# Substitutions in an antibody Fv modelled against ribosomal protein bL21

The starting design was an antibody Fv of 229 residues, modelled against the bacterial large ribosomal subunit protein bL21. All structures and outcomes described here were computational predictions, and none was measured experimentally.

Target sequence: MYAIIEVGGKQLLVKEQEVIFTEKIEGNAGEKVEFDKVLLFGDKVGRPYLEKVKVIGEIQKQSKHKKIIVYRHNAKSTHKRKLGHRQPYTRVKILEIKG

Starting heavy and light chains: VH: QVQLVESGGGLIQPGGSLRLSCAASGFTISSSFMSWVRQAPGKGLEWVSVILSESLIYYADSVKGRFTISRDNSKNTLYLQMNSLRAEDTAVYYCARLRFSYLPFDYWGQGTLVTVSS VL: QSALTQPPSASGSPGQSVTISCTGTSSDVGLYYGVSWYQQHPGKAPKLMIYEVSERASGVPDRFSGSKSGNTASLTVSGLQAEDEADYYCSSVLQEPITWVFGGGTKLTVL

The two are predicted to dock like this:
């Protein structure tokens, strides 16, 4: 049974025991998180959300995406400057979808 | 008995527009998950679009911005509006229903051929 | 986007078993949303055979079975019969954006 949730303005398809990657959610590995913005569960469709459906996850890891290196290019210069940026994300295991 | 019957295929020039229809019987389209899947002659299946609800609609990248999926409850009919057609859109277009559980394509129509050629 | 990779062809003699593979990355095959398999005879619409990796659709004989190991899903046809000669497609769902994908198809020939 699948659900669609809204997290950080994005739509994610979720299933019990599968892993998703969300924008950073506060908490440590092992802590539970509840997703309350459920757009769809099975044959039930929210308008916009299904208030009676709950998606329970467990934070597994707080991490960052690989560093993005941006070069400022100057055609007559050998001097290059590295600009690094890593977007934070949270790895979450879906424990249960209660409908 | 679930049935899906596509229509509206034909020959169209590149840049043209065409609307496909899929008449459903044996179930209510407006409360179902519906999809279009196409198959170019001699080629494999390619997913085109799905409507899960009026606010949950997804498109393949190859058609996004050109095709619009919709449905009409009063006619129990699914539509695919195809604009800015290209030669690579030439295919048999299937209407398909998704099962709520696990989202497989559990029923298919017989298809309607769209040919995009000068 | 990750493609689902299938061998373009497979073959077997009547009564034998044939396995068709469907390979993707971990995120694309069975780890998110399961794998489904479709049979298509020439000139016909596809027919759902297997969903959620291993569940048979209604009316599908139990000589059709599905499994998954790592990044590879498999469709096995045991007791091969002439009517099994067809094209076979695997399918799954991807995230971001949510999309459906098919493998390239495998033409199964019964020798």

Residues were numbered sequentially along each chain, without an antibody numbering scheme. Heavy F33, L52 and L56 gathered around the target strand carrying L39 and L40, while heavy Y58 hydrogen-bonded to target Q11. Heavy Y102 and L103 lay against target Y2. Light Y33, V93, Q95 and I98 converged on target L13, flanked by salt bridges from light E52 to target K15 and from light E96 to target K10.

A script chose the substitutions. Each variant was built from and compared with the parent sequence, meaning the best design at that point.

## CDR-H3 and CDR-L1 near the target's N-terminus

Heavy L103G weakened predicted binding relative to the parent sequence. The leucine had packed against target Y2, whereas the glycine variant could not be placed reliably. Glycine removes the hydrophobic side chain and frees the backbone, and either effect may have unsettled CDR-H3. The substitution was discarded.

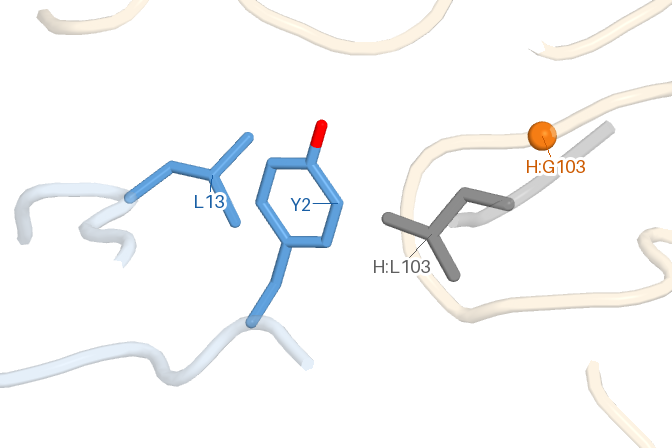
Heavy L103G near target Y2 and L13, with the old side chain in gray, the new one in orange and target residues in blue. Throughout, dashed lines are the polar contacts of just the one model drawn; the description keeps to bonds found in a majority of the models.

With light Y33N in place, the Fv was predicted to bind better, and this variant became the parent sequence. The tyrosine had spread across target Y2, L13, V14 and K15; the smaller asparagine instead hydrogen-bonded through its backbone to target E18. Light L31 gained packing on target V19, and light Q95 added hydrogen bonds to the target backbone at L13 and V19. These gains apparently outweighed the losses, which included light Q95 packing on target L13 and the light E96 salt bridge.

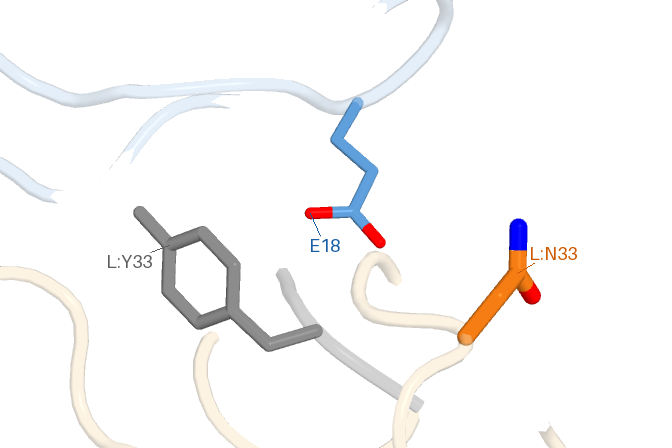
Light Y33N beside target E18, with the earlier binder superimposed on the new pose.

## CDR-H2 and the other loops around the target strands

Heavy Y58K with heavy S101G appeared to diminish predicted affinity sharply. Heavy Y58 had both packed against and hydrogen-bonded to target Q11, while heavy S101 only grazed target M1. No dependable pose emerged for the variant. A flexible, charged lysine was probably a poor replacement for the phenol ring, although the glycine may also have contributed.

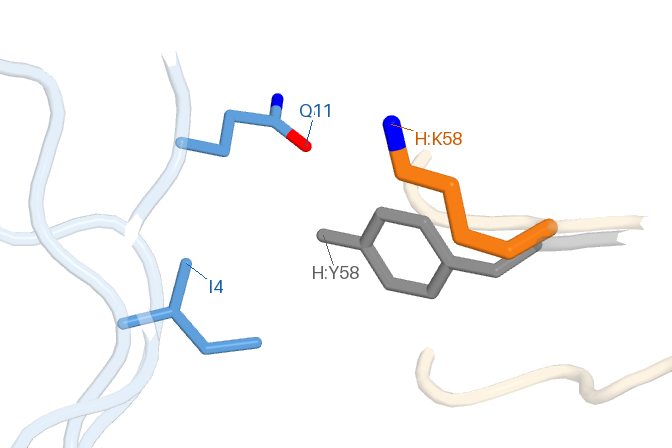
Heavy Y58K overlaid on the parent pose, near target I4 and Q11.

Modelling heavy L52F with light I98L suggested far poorer binding. Heavy L52 had rested on target L40, and light I98 had fitted against target I4, Q11 and L13; afterwards, the binding geometry was uncertain. Both replacements were hydrophobic, so size or branching may have mattered, but the two substitutions could not be assessed separately.

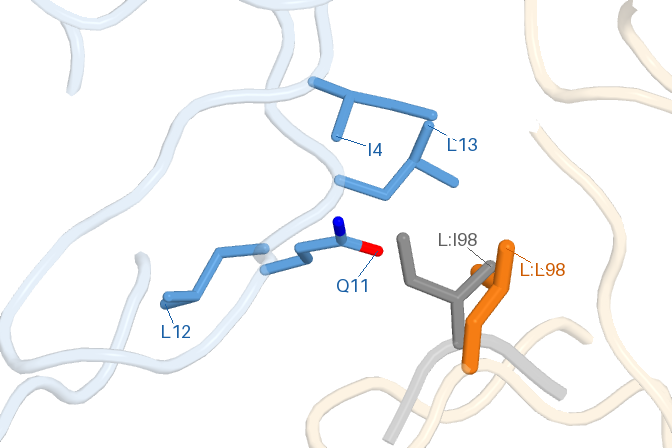
Light I98L overlaid on the parent pose, among target I4, Q11, L12 and L13.

Light L31I made the Fv bind much worse in the prediction. The leucine had packed on target V19 since the introduction of light N33, and the isoleucine variant had no well-defined placement. Moving the branch point closer to the backbone may have disturbed a contact on which this particular parent relied.

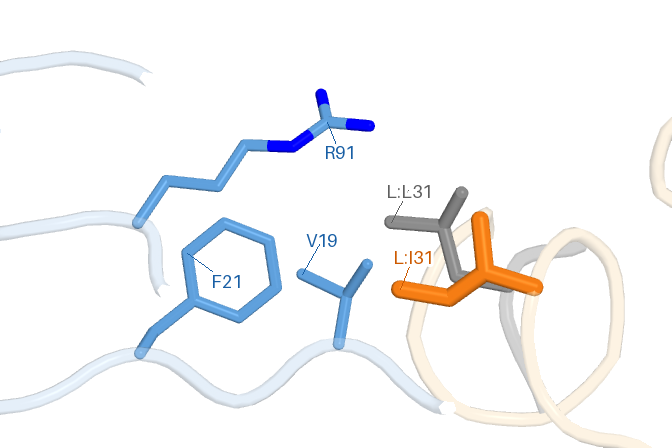
Light L31I overlaid on the parent pose, with target V19, F21 and R91.

After heavy Y102A and light Q95I, the Fv showed a large loss in computed affinity. Heavy Y102 had only brushed target Y2 and K15 in this parent, whereas light Q95 had hydrogen-bonded to the target backbone at L13 and V19. Neither new residue could be positioned with confidence. Isoleucine lacks the amide needed for side-chain hydrogen bonds, which offered a plausible explanation without excluding a role for the alanine.

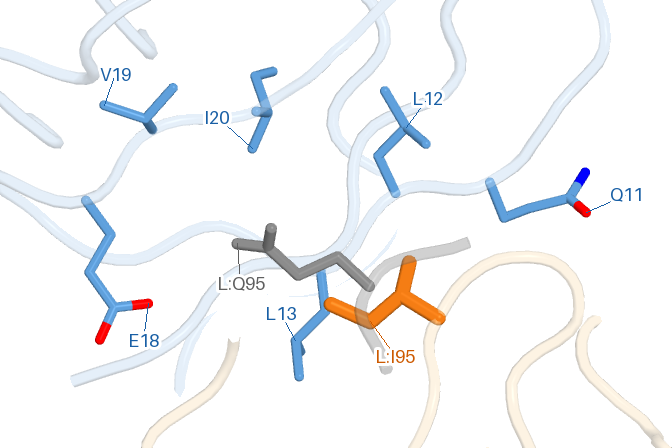
Light Q95I with target Q11 to L13 and E18 to I20.

Heavy Y58V greatly weakened predicted binding relative to the parent sequence. The tyrosine had supplied packing and a hydrogen bond at target Q11, and the valine variant yielded no trustworthy arrangement. This single substitution isolated the position, suggesting that the ring's reach, its hydroxyl or both were important. The parent still carried only light Y33N.

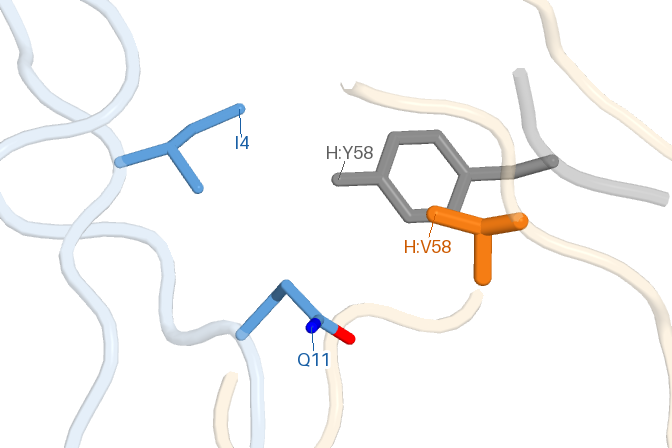
Heavy Y58V beside target I4 and Q11.

## CDR-L1, CDR-L3 and the patch at target L39 and L40

With light N33R and light T99I, the Fv was expected to bind better, and both substitutions were carried forward. The backbone hydrogen bond from light N33 to target E18 gave way to arginine packing on target Y2 and L13, a role its long aliphatic stem can fill. Light Q95 gained packing on target L12 and L13 but lost its backbone-to-backbone bond, while light L31 and Y32 released target V19 and E18, respectively. Light position 99 made no persistent target contact before or after, although an indirect contribution remained possible.

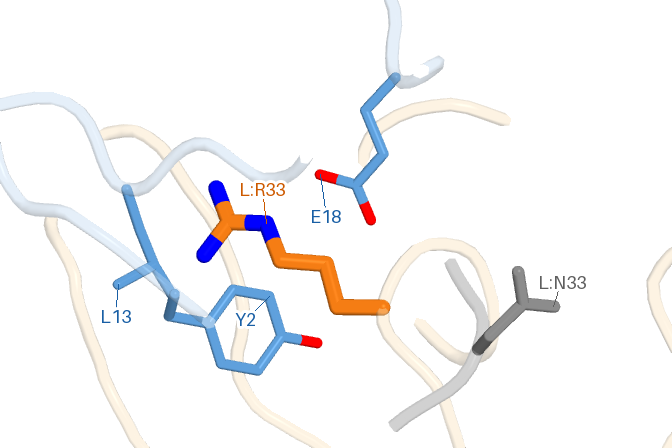
Light N33R with target Y2, L13 and E18, the earlier binder superimposed on the new pose.

Heavy L56F with light Y32E seemed to reduce modelled affinity severely. The phenylalanine kept the leucine's contacts with target L39 and L40 and also reached V45. Light position 32, previously without a stable contact, now skimmed target E18 and V19, and heavy Y102 lost its packing on target Y2. Repulsion between the glutamates or crowding by the larger ring could have been responsible, and neither substitution was kept.

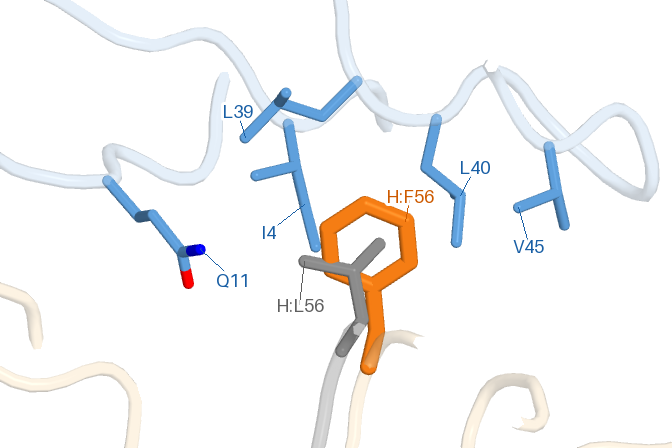
Heavy L56F among target I4, Q11, L39, L40 and V45.

The prediction for light L31I with light Y32L indicated better binding, and this variant became the parent sequence. Neither position held a lasting target contact before or after, and light R33 lost its packing on target Y2 and L13, so these contact changes did not explain the gain. Light L31I had been strongly unfavorable earlier, when the leucine touched target V19. Its effect therefore seemed to depend on its surroundings, or was outweighed here by light Y32L.

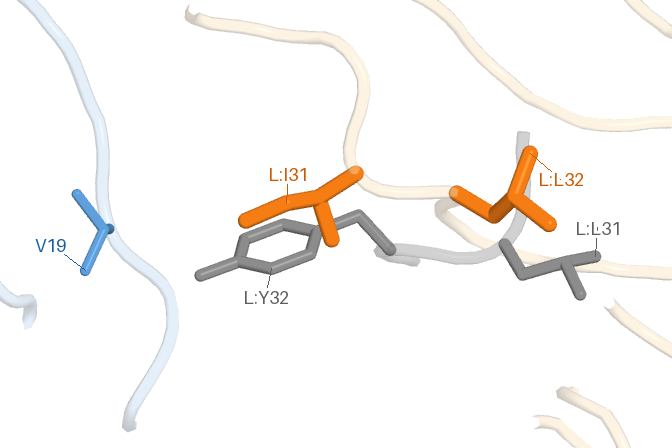
Light L31I and Y32L near target V19.

Light G34I with light I98M made predicted binding far worse. The glycine's backbone hydrogen bond to target Y2 was replaced by isoleucine packing, and heavy L103 lost contact with that tyrosine. The methionine retained target I4 and L13 but gave up Q11 and L12. Light E96 shifted from target L12 to K10, and light R33 lost a hydrogen bond it had made in this parent to the target V19 backbone. Added bulk near target Y2, a looser fit along the strand, or both may have been the cause.

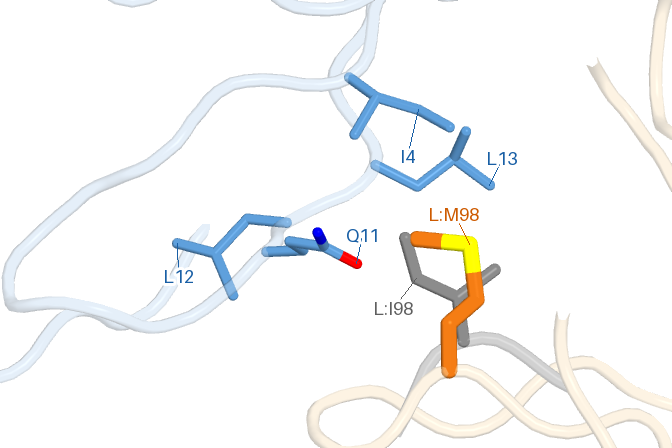
Light I98M against target I4, Q11, L12 and L13.

After heavy F33H and heavy L56E, computed affinity fell far below that of the parent sequence. Both original residues had packed on target L40, with heavy L56 also covering target L39, and the variant could not be docked convincingly. Placing a polar ring and a carboxylate against these leucines would probably have cost hydration without providing compensating partners.

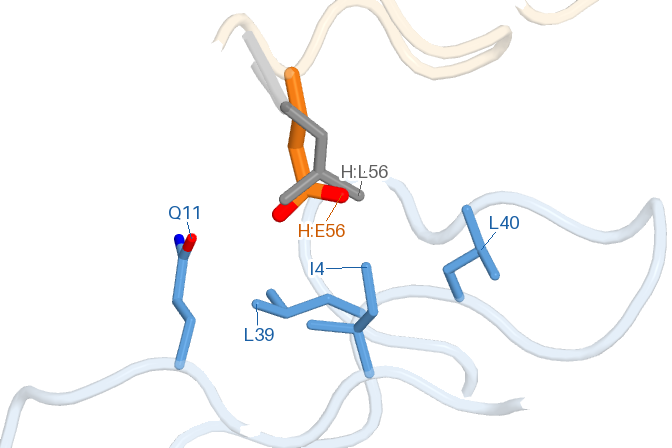
Heavy L56E overlaid on the parent pose, near target I4, Q11, L39 and L40.

## Target backbone contacts and heavy-chain packing

Light D28I with light Q95I markedly weakened modelled binding. The aspartate had made only glancing contact with target F21, while the glutamine had packed on target L12 and L13 and hydrogen-bonded to the L13 backbone. The variant's position on the target was unresolved. The result again fitted a need for the glutamine amide, although the aspartate might also have supported the shape of CDR-L1.

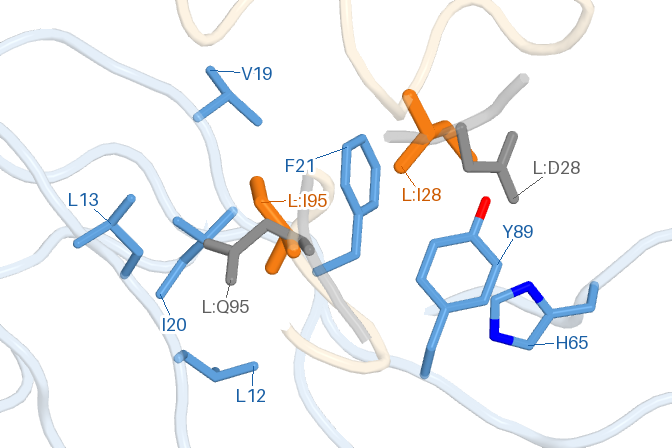
Light Q95I and D28I with target residues including L12, L13, V19, I20 and F21.

With heavy L56Y alone, the Fv was predicted to bind far worse. The leucine had covered target L39 and L40, whereas the tyrosine touched target L39 and V45. The larger ring apparently fitted this patch poorly, and reaching target V45 did not seem to compensate for leaving L40.

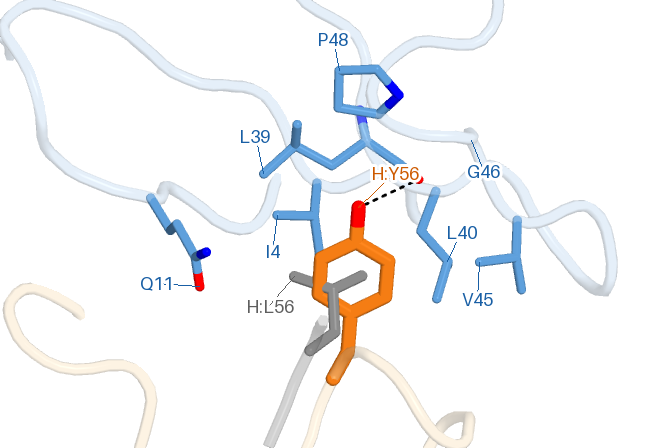
Heavy L56Y with target residues including L39, L40, V45, G46 and P48.

Heavy L52Y with light Q95M appeared to diminish expected affinity greatly. The tyrosine kept the contact with target L40 and added V45, but heavy S53 and F100 lost their packing on target V45 and D43, respectively. The methionine packed on target L12 and I20 and bonded to L13 backbone to backbone, without the glutamine's side-chain hydrogen bond. Light R33 exchanged its bond to target V19 for packing on L13. Displaced neighbors and lost polar contacts may both have contributed.

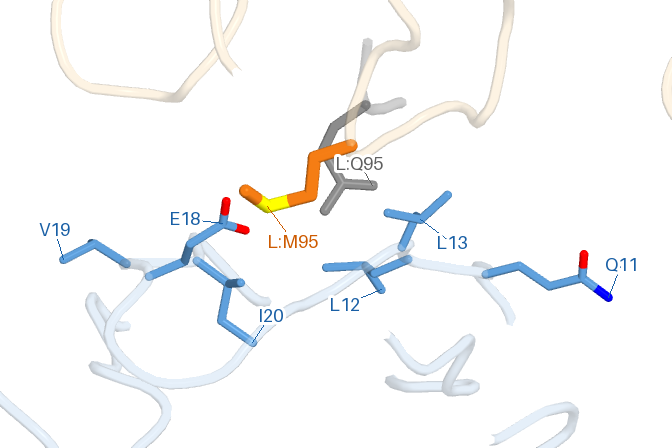
Light Q95M with target Q11 to L13 and E18 to I20.

Modelling heavy Y58V with heavy Y102D suggested poorer binding. The valine did not maintain the tyrosine's contacts with target Q11, and the aspartate scarcely reached target Y2, where the ring had packed. Light R33 and G34 lost their hydrogen bonds to target V19 and Y2, respectively. Light Q95 moved its packing from target L12 to I20 and gained bonds to the target backbone, apparently too little to offset the removal of both aromatic side chains.

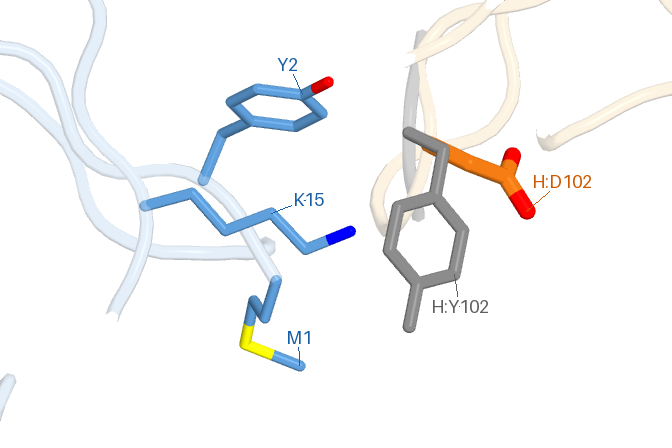
Heavy Y102D near target M1, Y2 and K15.

Heavy L56I with heavy L103R made the Fv bind much less well in the model, leaving the parent sequence unchanged. The isoleucine preserved packing on target L39 and L40, but the arginine lost the leucine's hold on target Y2. Heavy Y58 gained contact with target I4, while light R33 lost its bond to target V19 and light E96 left target L12. A cost from losing heavy L103 would agree with the glycine variant, although the isoleucine could not be assumed harmless.

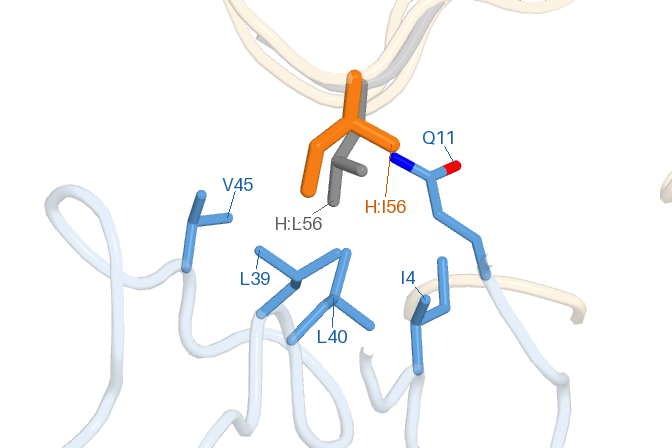
Heavy L56I among target I4, Q11, L39, L40 and V45.

## The interface as a whole

The best design carried light L31I, Y32L, Y33R and T99I, with the heavy chain unchanged. It was predicted to bind far better than the starting design, and its interface was modelled with moderate confidence.

Final heavy and light chains: VH: QVQLVESGGGLIQPGGSLRLSCAASGFTISSSFMSWVRQAPGKGLEWVSVILSESLIYYADSVKGRFTISRDNSKNTLYLQMNSLRAEDTAVYYCARLRFSYLPFDYWGQGTLVTVSS VL: QSALTQPPSASGSPGQSVTISCTGTSSDVGILRGVSWYQQHPGKAPKLMIYEVSERASGVPDRFSGSKSGNTASLTVSGLQAEDEADYYCSSVLQEPIIWVFGGGTKLTVL

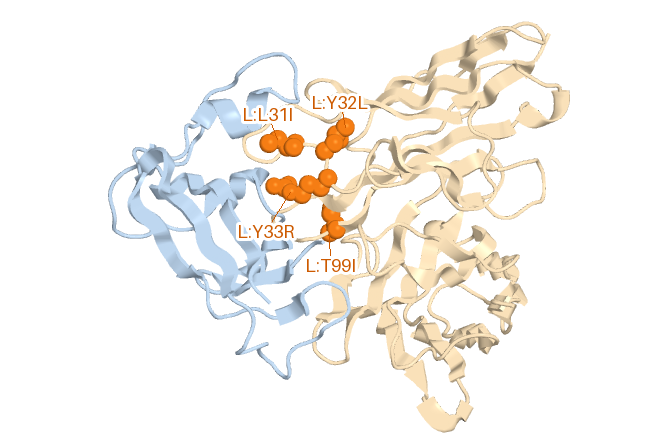
The final complex, with the target in pale blue, the binder in pale orange and side chains that differ from the start as orange spheres.

On the heavy chain, the predictions favored hydrophobic coverage of target L39 and L40 by heavy F33, L52 and L56, with leucine-sized side chains at the latter two positions. They also favored heavy Y58 for packing and hydrogen bonding at target Q11, and aromatic heavy Y102 with aliphatic L103 against target Y2.

On the light chain, the favored design packed light V93 and I98 around target L13 and offered the amide of light Q95 to its backbone. Light G34 added no bulk beside target Y2, and light E52 paired with target K15. Light R33 ended with a salt bridge to target E18 and a hydrogen bond to the V19 backbone, roles suited to a long, basic side chain. Every predicted gain involved light positions 31 to 33, although effects there appeared to depend on context.

The predictions disfavored variants with aromatic bulk at heavy 52 or 56, polar residues facing target L39 and L40, or replacements for heavy Y58, heavy L103, light Q95 or light I98. Single substitutions supported this advice at heavy 56, 58 and 103, while the rest came from paired changes. Overall, the predictions favored preserving the close hydrophobic fit and hydrogen bonds along the target strands while varying the adjoining part of CDR-L1.